# An antibody Fv against TEM1

The target is the AP2/ERF and B3 domain-containing transcription repressor TEM1 from Pentapetalae, possibly a single domain of it.

Target sequence: SSSVVLDSENGVETESRKLPSSKYKGVVPQPNGRWGAQIYEKHQRVWLGTFNEEEEAASSYDIAVRRFRGRDAVTNFKSQVDGNDAESAFLDAHSKAEIVDMLRKHTYADEFEQSRRKFVNG

Starting Fv, numbered sequentially along each chain: VH: QVQLVQSGSELKKPGASVKVSCKASGYTFTSYGMHWVRQAPGQGLEWMGWINTYTGGTTYADDFKGRFVFSLDTSVSTAYLQISSLKAEDTAVYYCARSGRRNSYFYYWGQGTLVTVSS VL: DIVMTQSPLSLPVTPGEPASISCKSSQSLLNLNPKFTPLAWYLQKPGQSPQLLIYWASKRYSGVPDRFSGSGSGTDFTLKISRVEAEDVGVYYCKQNKKNHAFGQGTKLEIK

A model of the two together, with the target as the first chain:
């Protein structure tokens, strides 16, 4: 049978398994130390992917919430460079769907770095 | 108290098989992934892959796809490494290592199992 | 896969003096938040299993003395020991966990 991969569209429901909850907003536990990230928009869950580390899942949520809810979004971590930075410009240049896709495919960091290098180097 | 206790050393001839065990205690076995790491004599550490103790799914590093098989017996909280068609270059210490619940760092290691393959 | 290259491979040090070990990755270890860079350092003391020293490139694991420090980003990482003690003897490994896992070759630290 074609079993659904744990990190395809939705994470594993953990209510009956008593996996430890996360202290980070938007982060849900997955088996074997993996972590899911999600954000709600208009009462619908948007799955951001599954990650090997809790803090990576939390960072994924932070990226999504900045794109979805703007500069005043409540995030898990503070940026070293608040305000109008290169990442804010990158987020504004892409749709919500594009950002979510980058997070789910684990390509966001590489794409942002490529954009940042072009921006800095001219 | 978390412990990973591995089976004893093995002396094998080329072409034989070996099955190394790693028995876990002091924690919920299916909540943490199990990794295997090889160390040939006088050499460094090589990550071989891991097994998801909840799903049974395996991931092998490229150099270990083939003759190396990870498995579980969750009823006795034990992970296994089986090596078939043993070669002299398989001579090494094999470690099991447990990941953390929240990340992929190796906090707990077994004591290692020496497998010697010689004629 | 991502290859990790350490230098030096052998490091004789006089007790009380500093030591520095370099680790370079073949691909960038950037992830979503640089504070949580997927790079760790392990120490294998003679006759022992490895033990975790540093994770997130710079965060000391519980119980690790503050004379150990990690730094670096992208592809270039460094482990420093401000004042080497006899108990620090062993082989030091960096390891990435951005794409599966891979160790460096190891750096054997010895008292000269």
């Amino acid at each position: 049978s074609s079993s659904v991969v744990l990190d395809s569209e939705n994470g594993v429901e953990t209510e009956s398994r008593k996996l430890p909850s996360s202290k980070y907003k938007g982060v849900v536990p997955q088996p074997n130390g993996r972590w899911g990230a999600q954000i709600y928009e208009k009462h619908q869950r948007v799955w951001l992917g599954t990650f090997n580390e809790e803090e990576e899942a939390a960072s994924s949520y932070d990226i999504a919430v900045r794109r979805f809810r703007g500069r005043d979004a409540v995030t898990n971590f503070k940026s070293q460079v608040d305000g109008n930075d290169a990442e804010s410009a990158f987020l504004d240049a892409h749709s919500k769907a594009e950002i979510v896709d980058m997070l789910r495919k684990h390509t966001y960091a590489d794409e942002f770095e490529q954009s940042r290098r072009k921006f800095v180097n001219g | 108290q978390v412990q990973l206790v591995q089976s004893g050393s093995e002396l094998k001839k080329p072409g034989a098989s070996v099955k190394v065990s790693c028995k876990a205690s002091g924690y919920t076995f299916t909540s943490y992934g199990m990794h295997w790491v090889r160390q040939a004599p006088g050499q460094g550490l090589e990550w071989m892959g891991w097994i998801n103790t909840y799903t049974g799914g395996t991931t092998y590093a490229d150099d270990f796809k083939g003759r190396f098989v990870f498995s579980l017996d969750t009823s006795v909280s034990t992970a296994y490494l089986q090596i078939s068609s043993l070669k002299a270059e398989d001579t090494a210490v094999y470690y099991c290592a447990r990941s953390g619940r929240r990340n992929s760092y190796f906090y707990y290691w077994g004591q290692g199992t020496l497998v010697t393959v010689s004629s | 896969d991502i290859v990790m290259t350490q230098s030096p491979l052998s490091l004789p040090v006089t007790p009380g003096e500093p030591a520095s070990i370099s680790c370079k990755s073949s691909q960038s270890l950037l992830n979503l938040n640089p504070k949580f860079t997927p790079l760790a350092w392990y120490l294998q003391k003679p006759g022992q299993s490895p033990q975790l020293l540093i994770y997130w490139a710079s965060k000391r694991y519980s119980g690790v003395p503050d004379r150990f420090s990690g730094s670096g980003s992208g592809t270039d990482f460094t482990l420093k020991i401000s004042r080497v003690e006899a108990e620090d003897v062993g082989v030091y490994y960096c390891k990435q966990n951005k794409k599966n896992h891979a160790f460096g070759q190891g750096t054997k630290l010895e008292i000269k």

All structures and binding effects here are computed and would need experiments to confirm them.

## The rim of the interface

Trial 1 combines heavy-chain R101N (CDR-H3) with light-chain N31G and K35Q (CDR-L1). R101 rests against target P20, N31 brushes target E56 and A109, and K35 has no lasting contact. Predicted affinity for this variant goes up, and it becomes the running best. The binder repositions, with N101 grazing target W35, G31 target A109, and Q35 target F77 and K78. Such faint contacts do not explain the gain.

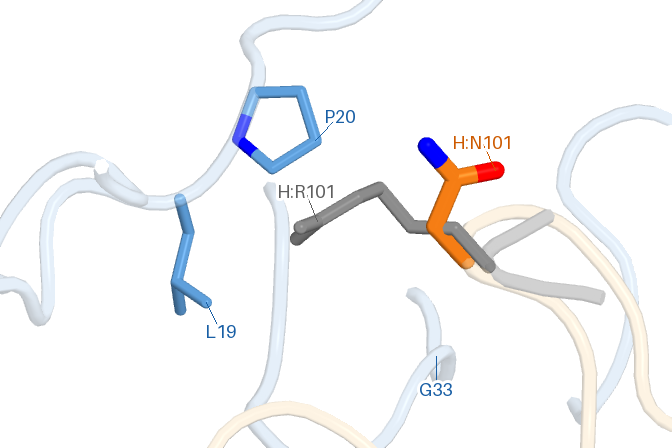
Heavy-chain R101N near target L19, P20 and G33, with the old side chain gray, the new one orange and target residues blue. Throughout, dashed lines are the polar contacts of just the one model drawn; the text counts only contacts that most of the models share.

Trial 2 makes heavy-chain T30L (CDR-H1) and light-chain K99N (CDR-L3). T30 hydrogen-bonds through its backbone to target N32, while K99 skims target D110. With this pair, the binder is predicted to grip the target better, and both carry forward. The pose moves, L30 keeps the backbone bond and N99 has no stable partner, leaving the cause unclear.

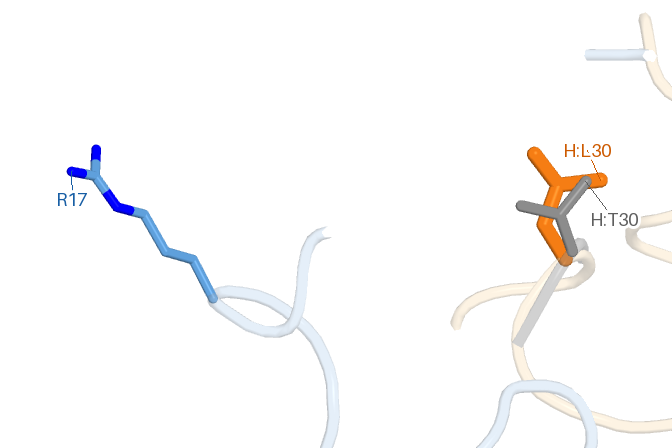
Heavy-chain T30L near target R17.

Trial 3 pairs heavy-chain S99G (CDR-H3) with light-chain Q35K. S99 has no regular target contact, and Q35 now leans on target Q80. The pair renders the binder about equally potent in predicted binding, so the running best stands. Neither new residue engages the target. As the binder resettles, heavy-chain R102 gains a salt bridge to target E55 but loses its bond to target S21, and heavy-chain G33 releases target N32. Gains and losses may cancel.

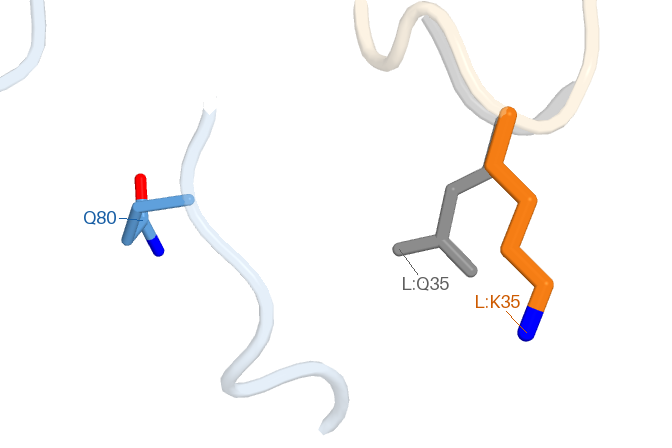
Light-chain Q35K near target Q80.

## The loops facing target N32 and the helices

Trial 4 introduces heavy-chain N52Y and Y54A (CDR-H2) and light-chain F36S (CDR-L1). N52 lies against target N32, Y54 against target P31, and F36 against target E55 and F77. Predicted affinity falls sharply. In a changed pose, Y52 spreads over target L19, P31, N32 and G33, A54 only grazes the target, and S36 hydrogen-bonds to target E56. Heavy-chain L30 and S31 lose their backbone bonds to the target's N32 loop. The new contacts apparently cannot replace those bonds and the removed rings.

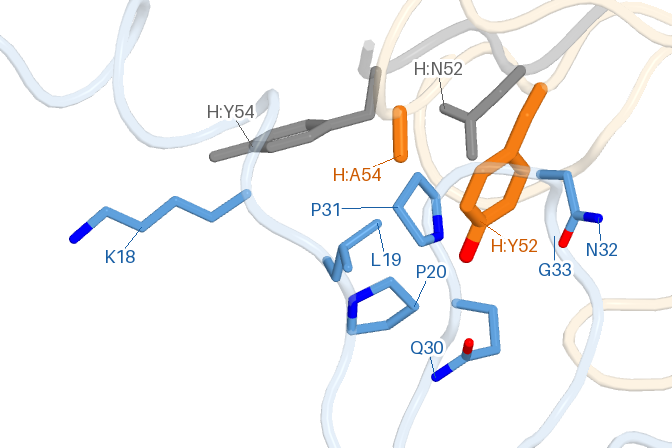
Heavy-chain N52Y and Y54A near target L19, P31, N32 and G33, with the old binder laid onto the new pose.

Trial 5 makes heavy-chain N52G with light-chain N33D (CDR-L1) and W56F (CDR-L2). N52 meets target N32, N33 brushes target S59, F77 and Q80, and W56 hydrogen-bonds to target E53 while covering target E55. With these substitutions, the modelled grip is far worse, and the binder cannot be placed reliably. Phenylalanine lacks tryptophan's hydrogen-bond donor, glycine removes a contacting side chain, and aspartate adds charge near an acidic surface. Any could contribute.

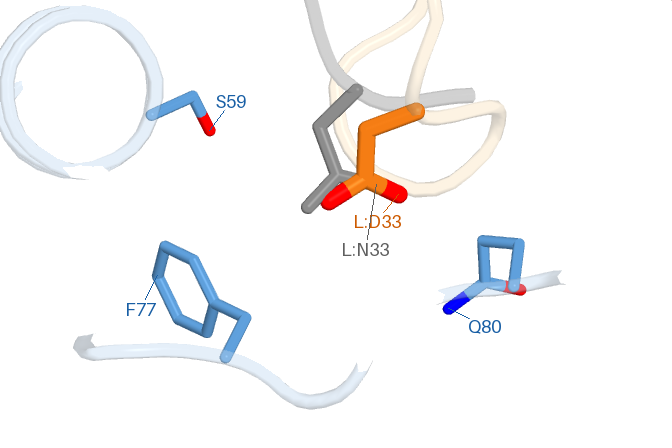
Light-chain N33D near target S59, F77 and Q80, with the variant laid onto the earlier design's pose.

Trial 6 changes only light-chain Q35, which rests on target Q80, to glutamate. Q35E renders the binder far less potent in predicted binding. E35 holds no lasting contact, but neither did lysine in trial 3, where the prediction hardly moved. The likelier problem is negative charge facing an acid-rich surface.

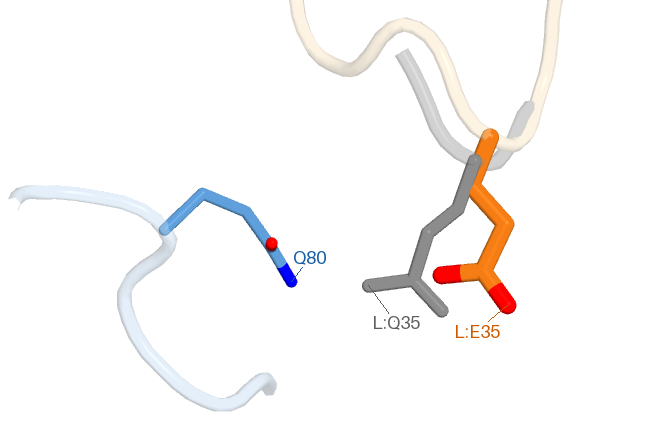
Light-chain Q35E near target Q80.

Trial 7 makes heavy-chain L30T and Y54N. L30 bonds through its backbone to target N32, and Y54 lies against target P31. Predicted affinity goes down. Neither replacement keeps a stable contact. Aromatic rings stack well on proline, so losing the tyrosine may matter, as in trial 4, though reversing T30L could also contribute.

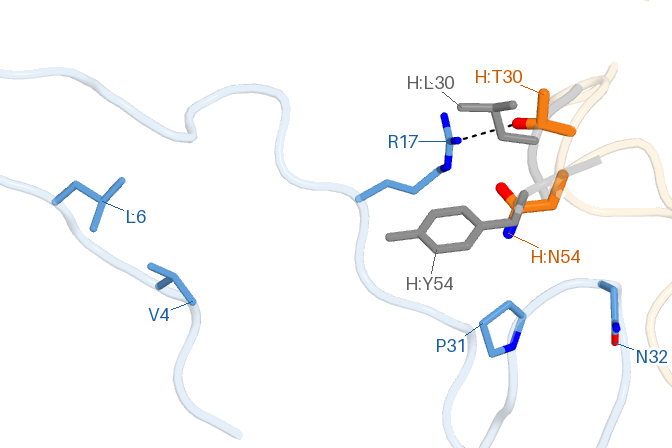
Heavy-chain L30T and Y54N near target L6, R17, P31 and N32.

Trial 8 combines heavy-chain Y32H (CDR-H1) with light-chain L32Y and F36L (CDR-L1). Y32 skims target N32, and F36 covers target E55 and F77. L32 nestles among S59, S60, I63, L103 and Y108 of the target's helices. With this set, the binder is expected to grip far worse, and no trustworthy pose emerges. Tyrosine may be too bulky for the largely hydrophobic niche that leucine fills, although it is not tested alone.

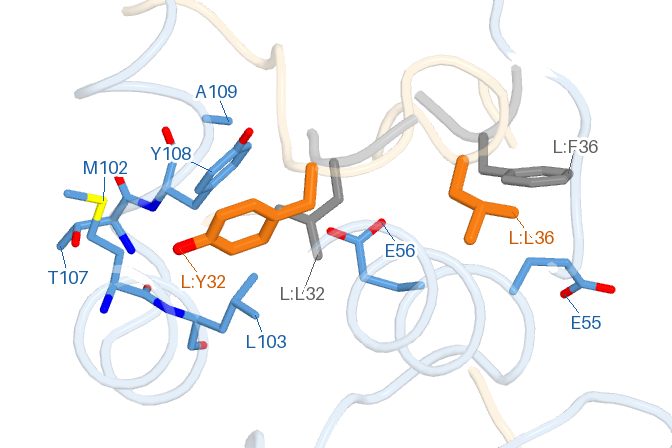
Light-chain L32Y and F36L near target E55, L103 and Y108, with the variant laid onto the earlier design's pose.

Trial 9 makes heavy-chain S31A (CDR-H1) and N52T with light-chain K98E (CDR-L3). S31 pairs backbone to backbone with target N32 and G33, N52 touches target N32, and K98 forms a salt bridge with target D110. The set renders the binder much less potent in predicted binding, with its placement uncertain. Charge reversal opposite D110 is a plausible cause, but the heavy-chain substitutions may share responsibility.

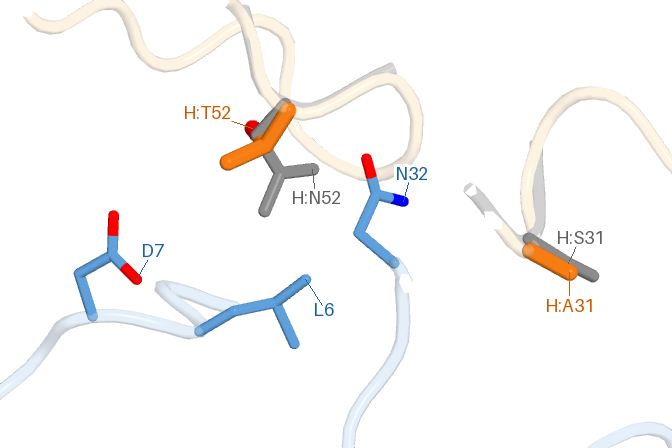
Heavy-chain S31A and N52T near target L6, D7 and N32, with the variant laid onto the earlier design's pose.

## CDR-H3 and the surface around target E53

Trial 10 pairs heavy-chain L30Y with heavy-chain S104R (CDR-H3). L30 has its backbone bond to target N32, and S104 lightly touches target N52 and E53. Predicted affinity declines. Y30 settles against target R17 and R104 against target N52, without a salt bridge. The binder moves, and heavy-chain positions 30, 31 and 33 lose their backbone bonds to the N32 loop, suggesting that the added bulk displaces CDR-H1.

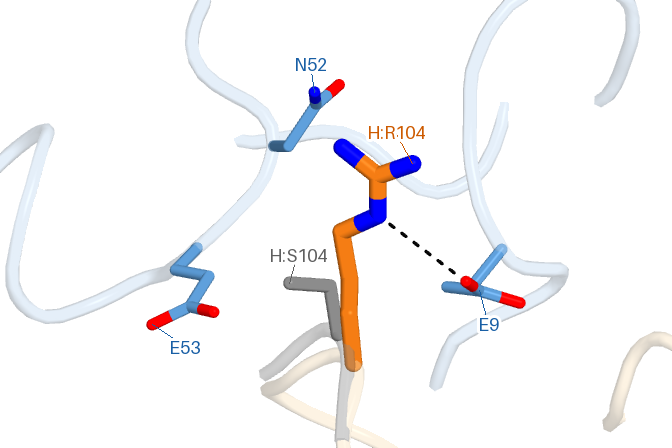
Heavy-chain S104R near target E9, N52 and E53.

Trial 11 makes heavy-chain N103H (CDR-H3) and light-chain N97Y (CDR-L3). N103 rests against target E53, and N97 hydrogen-bonds to it. With both substitutions, the predicted grip is worse. H103 bonds to target E55, while Y97 merely lies against E53. Heavy-chain R102 loses its backbone bond to target E54, and heavy-chain Y105 no longer presses against E53. The new rings may crowd this polar cluster.

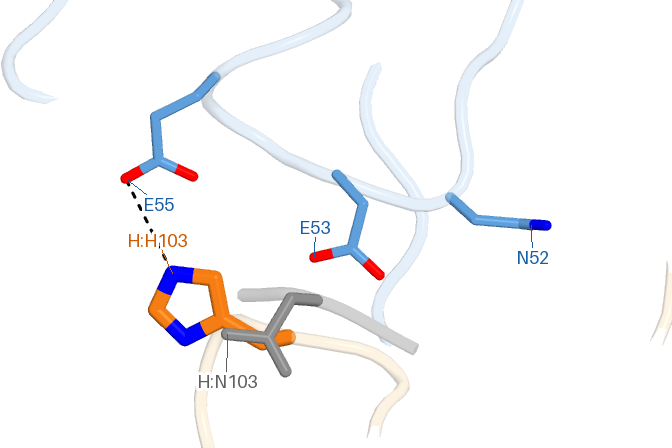
Heavy-chain N103H near target N52, E53 and E55.

Trial 12 tests heavy-chain S104G alone, removing a side chain that only brushes target N52 and E53. S104G renders the binder far less potent in predicted binding, and no dependable pose is found. The contacts seem too slight to explain this. Glycine may loosen CDR-H3, with serine helping to hold its shape.

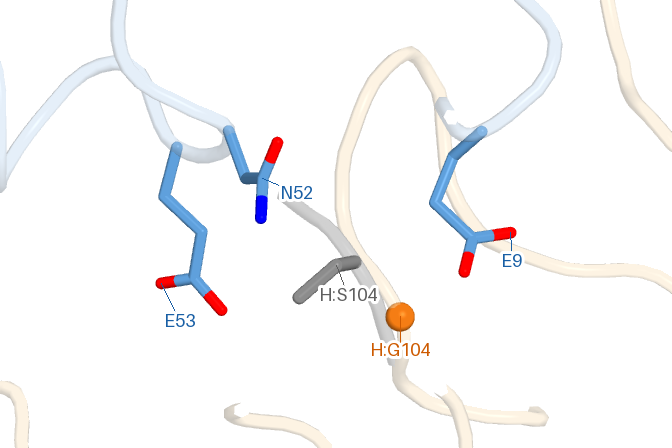
Heavy-chain S104G near target E9, N52 and E53.

Trial 13 makes heavy-chain Y105R (CDR-H3). Y105 lies against target E53 and hydrogen-bonds to it. Predicted affinity goes up, and this variant becomes the running best. R105 forms a salt bridge with E53, probably benefiting from opposite charges. The binder also readjusts: heavy-chain W50 reaches target N32 and heavy-chain N101 bonds through its backbone to target W35, while heavy-chain R102 leaves target S21 and W35.

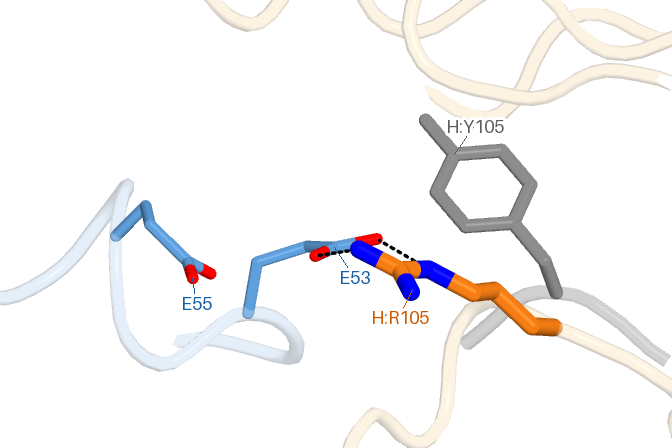
Heavy-chain Y105R near target E53 and E55.

## Contacts with target D110, D7 and N32

Trial 14 makes light-chain K98D, replacing the lysine that pairs with target D110. With K98D, the binder is predicted to grip far worse, and its position is unresolved. Aspartate presumably turns attraction into repulsion, which also fits the result with K98E in trial 9.

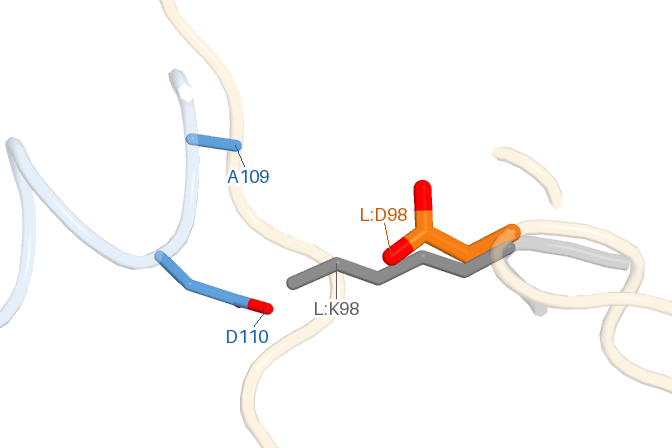
Light-chain K98D near target A109 and D110, with the variant laid onto the earlier design's pose.

Trial 15 combines heavy-chain S31D and N101Q with light-chain Q35K. S31 bonds through its backbone to target N32, N101 touches target D7 and bonds to target W35, and Q35 grazes target F77. The combination renders the binder less potent in predicted binding. In the altered pose, D31 forms a salt bridge with target R17 and a backbone bond with target G33, Q101 meets target P20, and K35 has no stable partner. Heavy-chain R102 regains target S21 and W35, but heavy-chain W50 loses target N32 and R34. The lost contacts may outweigh the new salt bridge.

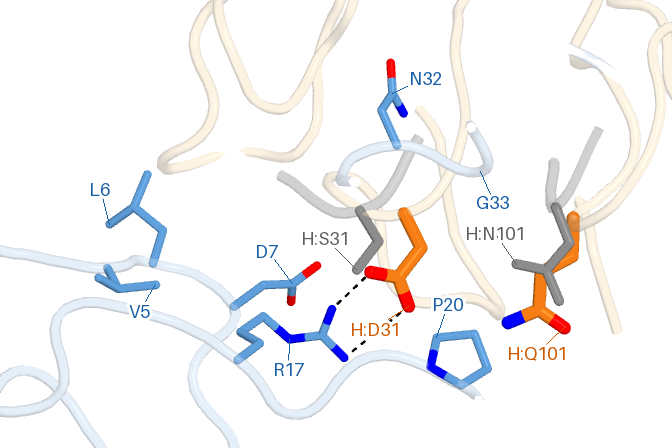
Heavy-chain S31D and N101Q near target D7, R17, P20 and N32.

## What TEM1 asks of a binder

The best design overall comes from trial 13. It carries heavy-chain T30L, R101N and Y105R with light-chain N31G, K35Q and K99N. Its predicted binding is far better than that of the starting Fv, and its interface is modelled with confidence.

Final sequence: VH: QVQLVQSGSELKKPGASVKVSCKASGYTFLSYGMHWVRQAPGQGLEWMGWINTYTGGTTYADDFKGRFVFSLDTSVSTAYLQISSLKAEDTAVYYCARSGNRNSRFYYWGQGTLVTVSS VL: DIVMTQSPLSLPVTPGEPASISCKSSQSLLGLNPQFTPLAWYLQKPGQSPQLLIYWASKRYSGVPDRFSGSGSGTDFTLKISRVEAEDVGVYYCKQNKNNHAFGQGTKLEIK

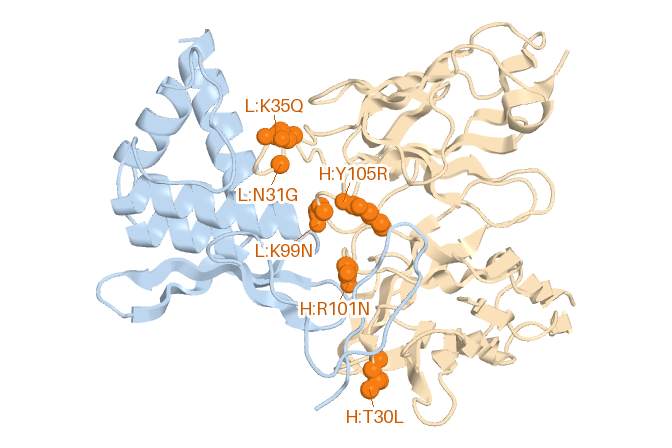
The final complex, with the target pale blue, the binder pale orange and side chains that differ from the start as orange spheres.

The predictions favor positive charge placed directly against the target's acids: heavy-chain R102 and R105 at the E53–E55 patch, and light-chain K98 at D110. Heavy-chain N103 and S104, both compact and polar, and light-chain W56 add hydrogen bonds around target N52 and E53.

At target N32, they favor preserving the backbone bonds from heavy-chain L30, S31, G33 and T53, with heavy-chain W50 and N52 alongside and an aromatic heavy-chain Y54 against target P31. On the helical side, they favor aliphatic light-chain L32 in the niche by target I63, L103 and Y108, and aromatic light-chain F36 over target E55 and F77. These preferences rest on modelled contacts and combined substitutions, so they are less certain.

The clearest things to avoid, by prediction, are an acid at light-chain position 35 or 98 and glycine at heavy-chain position 104. Added bulk at heavy-chain positions 103 and 104 also appears unhelpful, though it is only tested alongside other changes.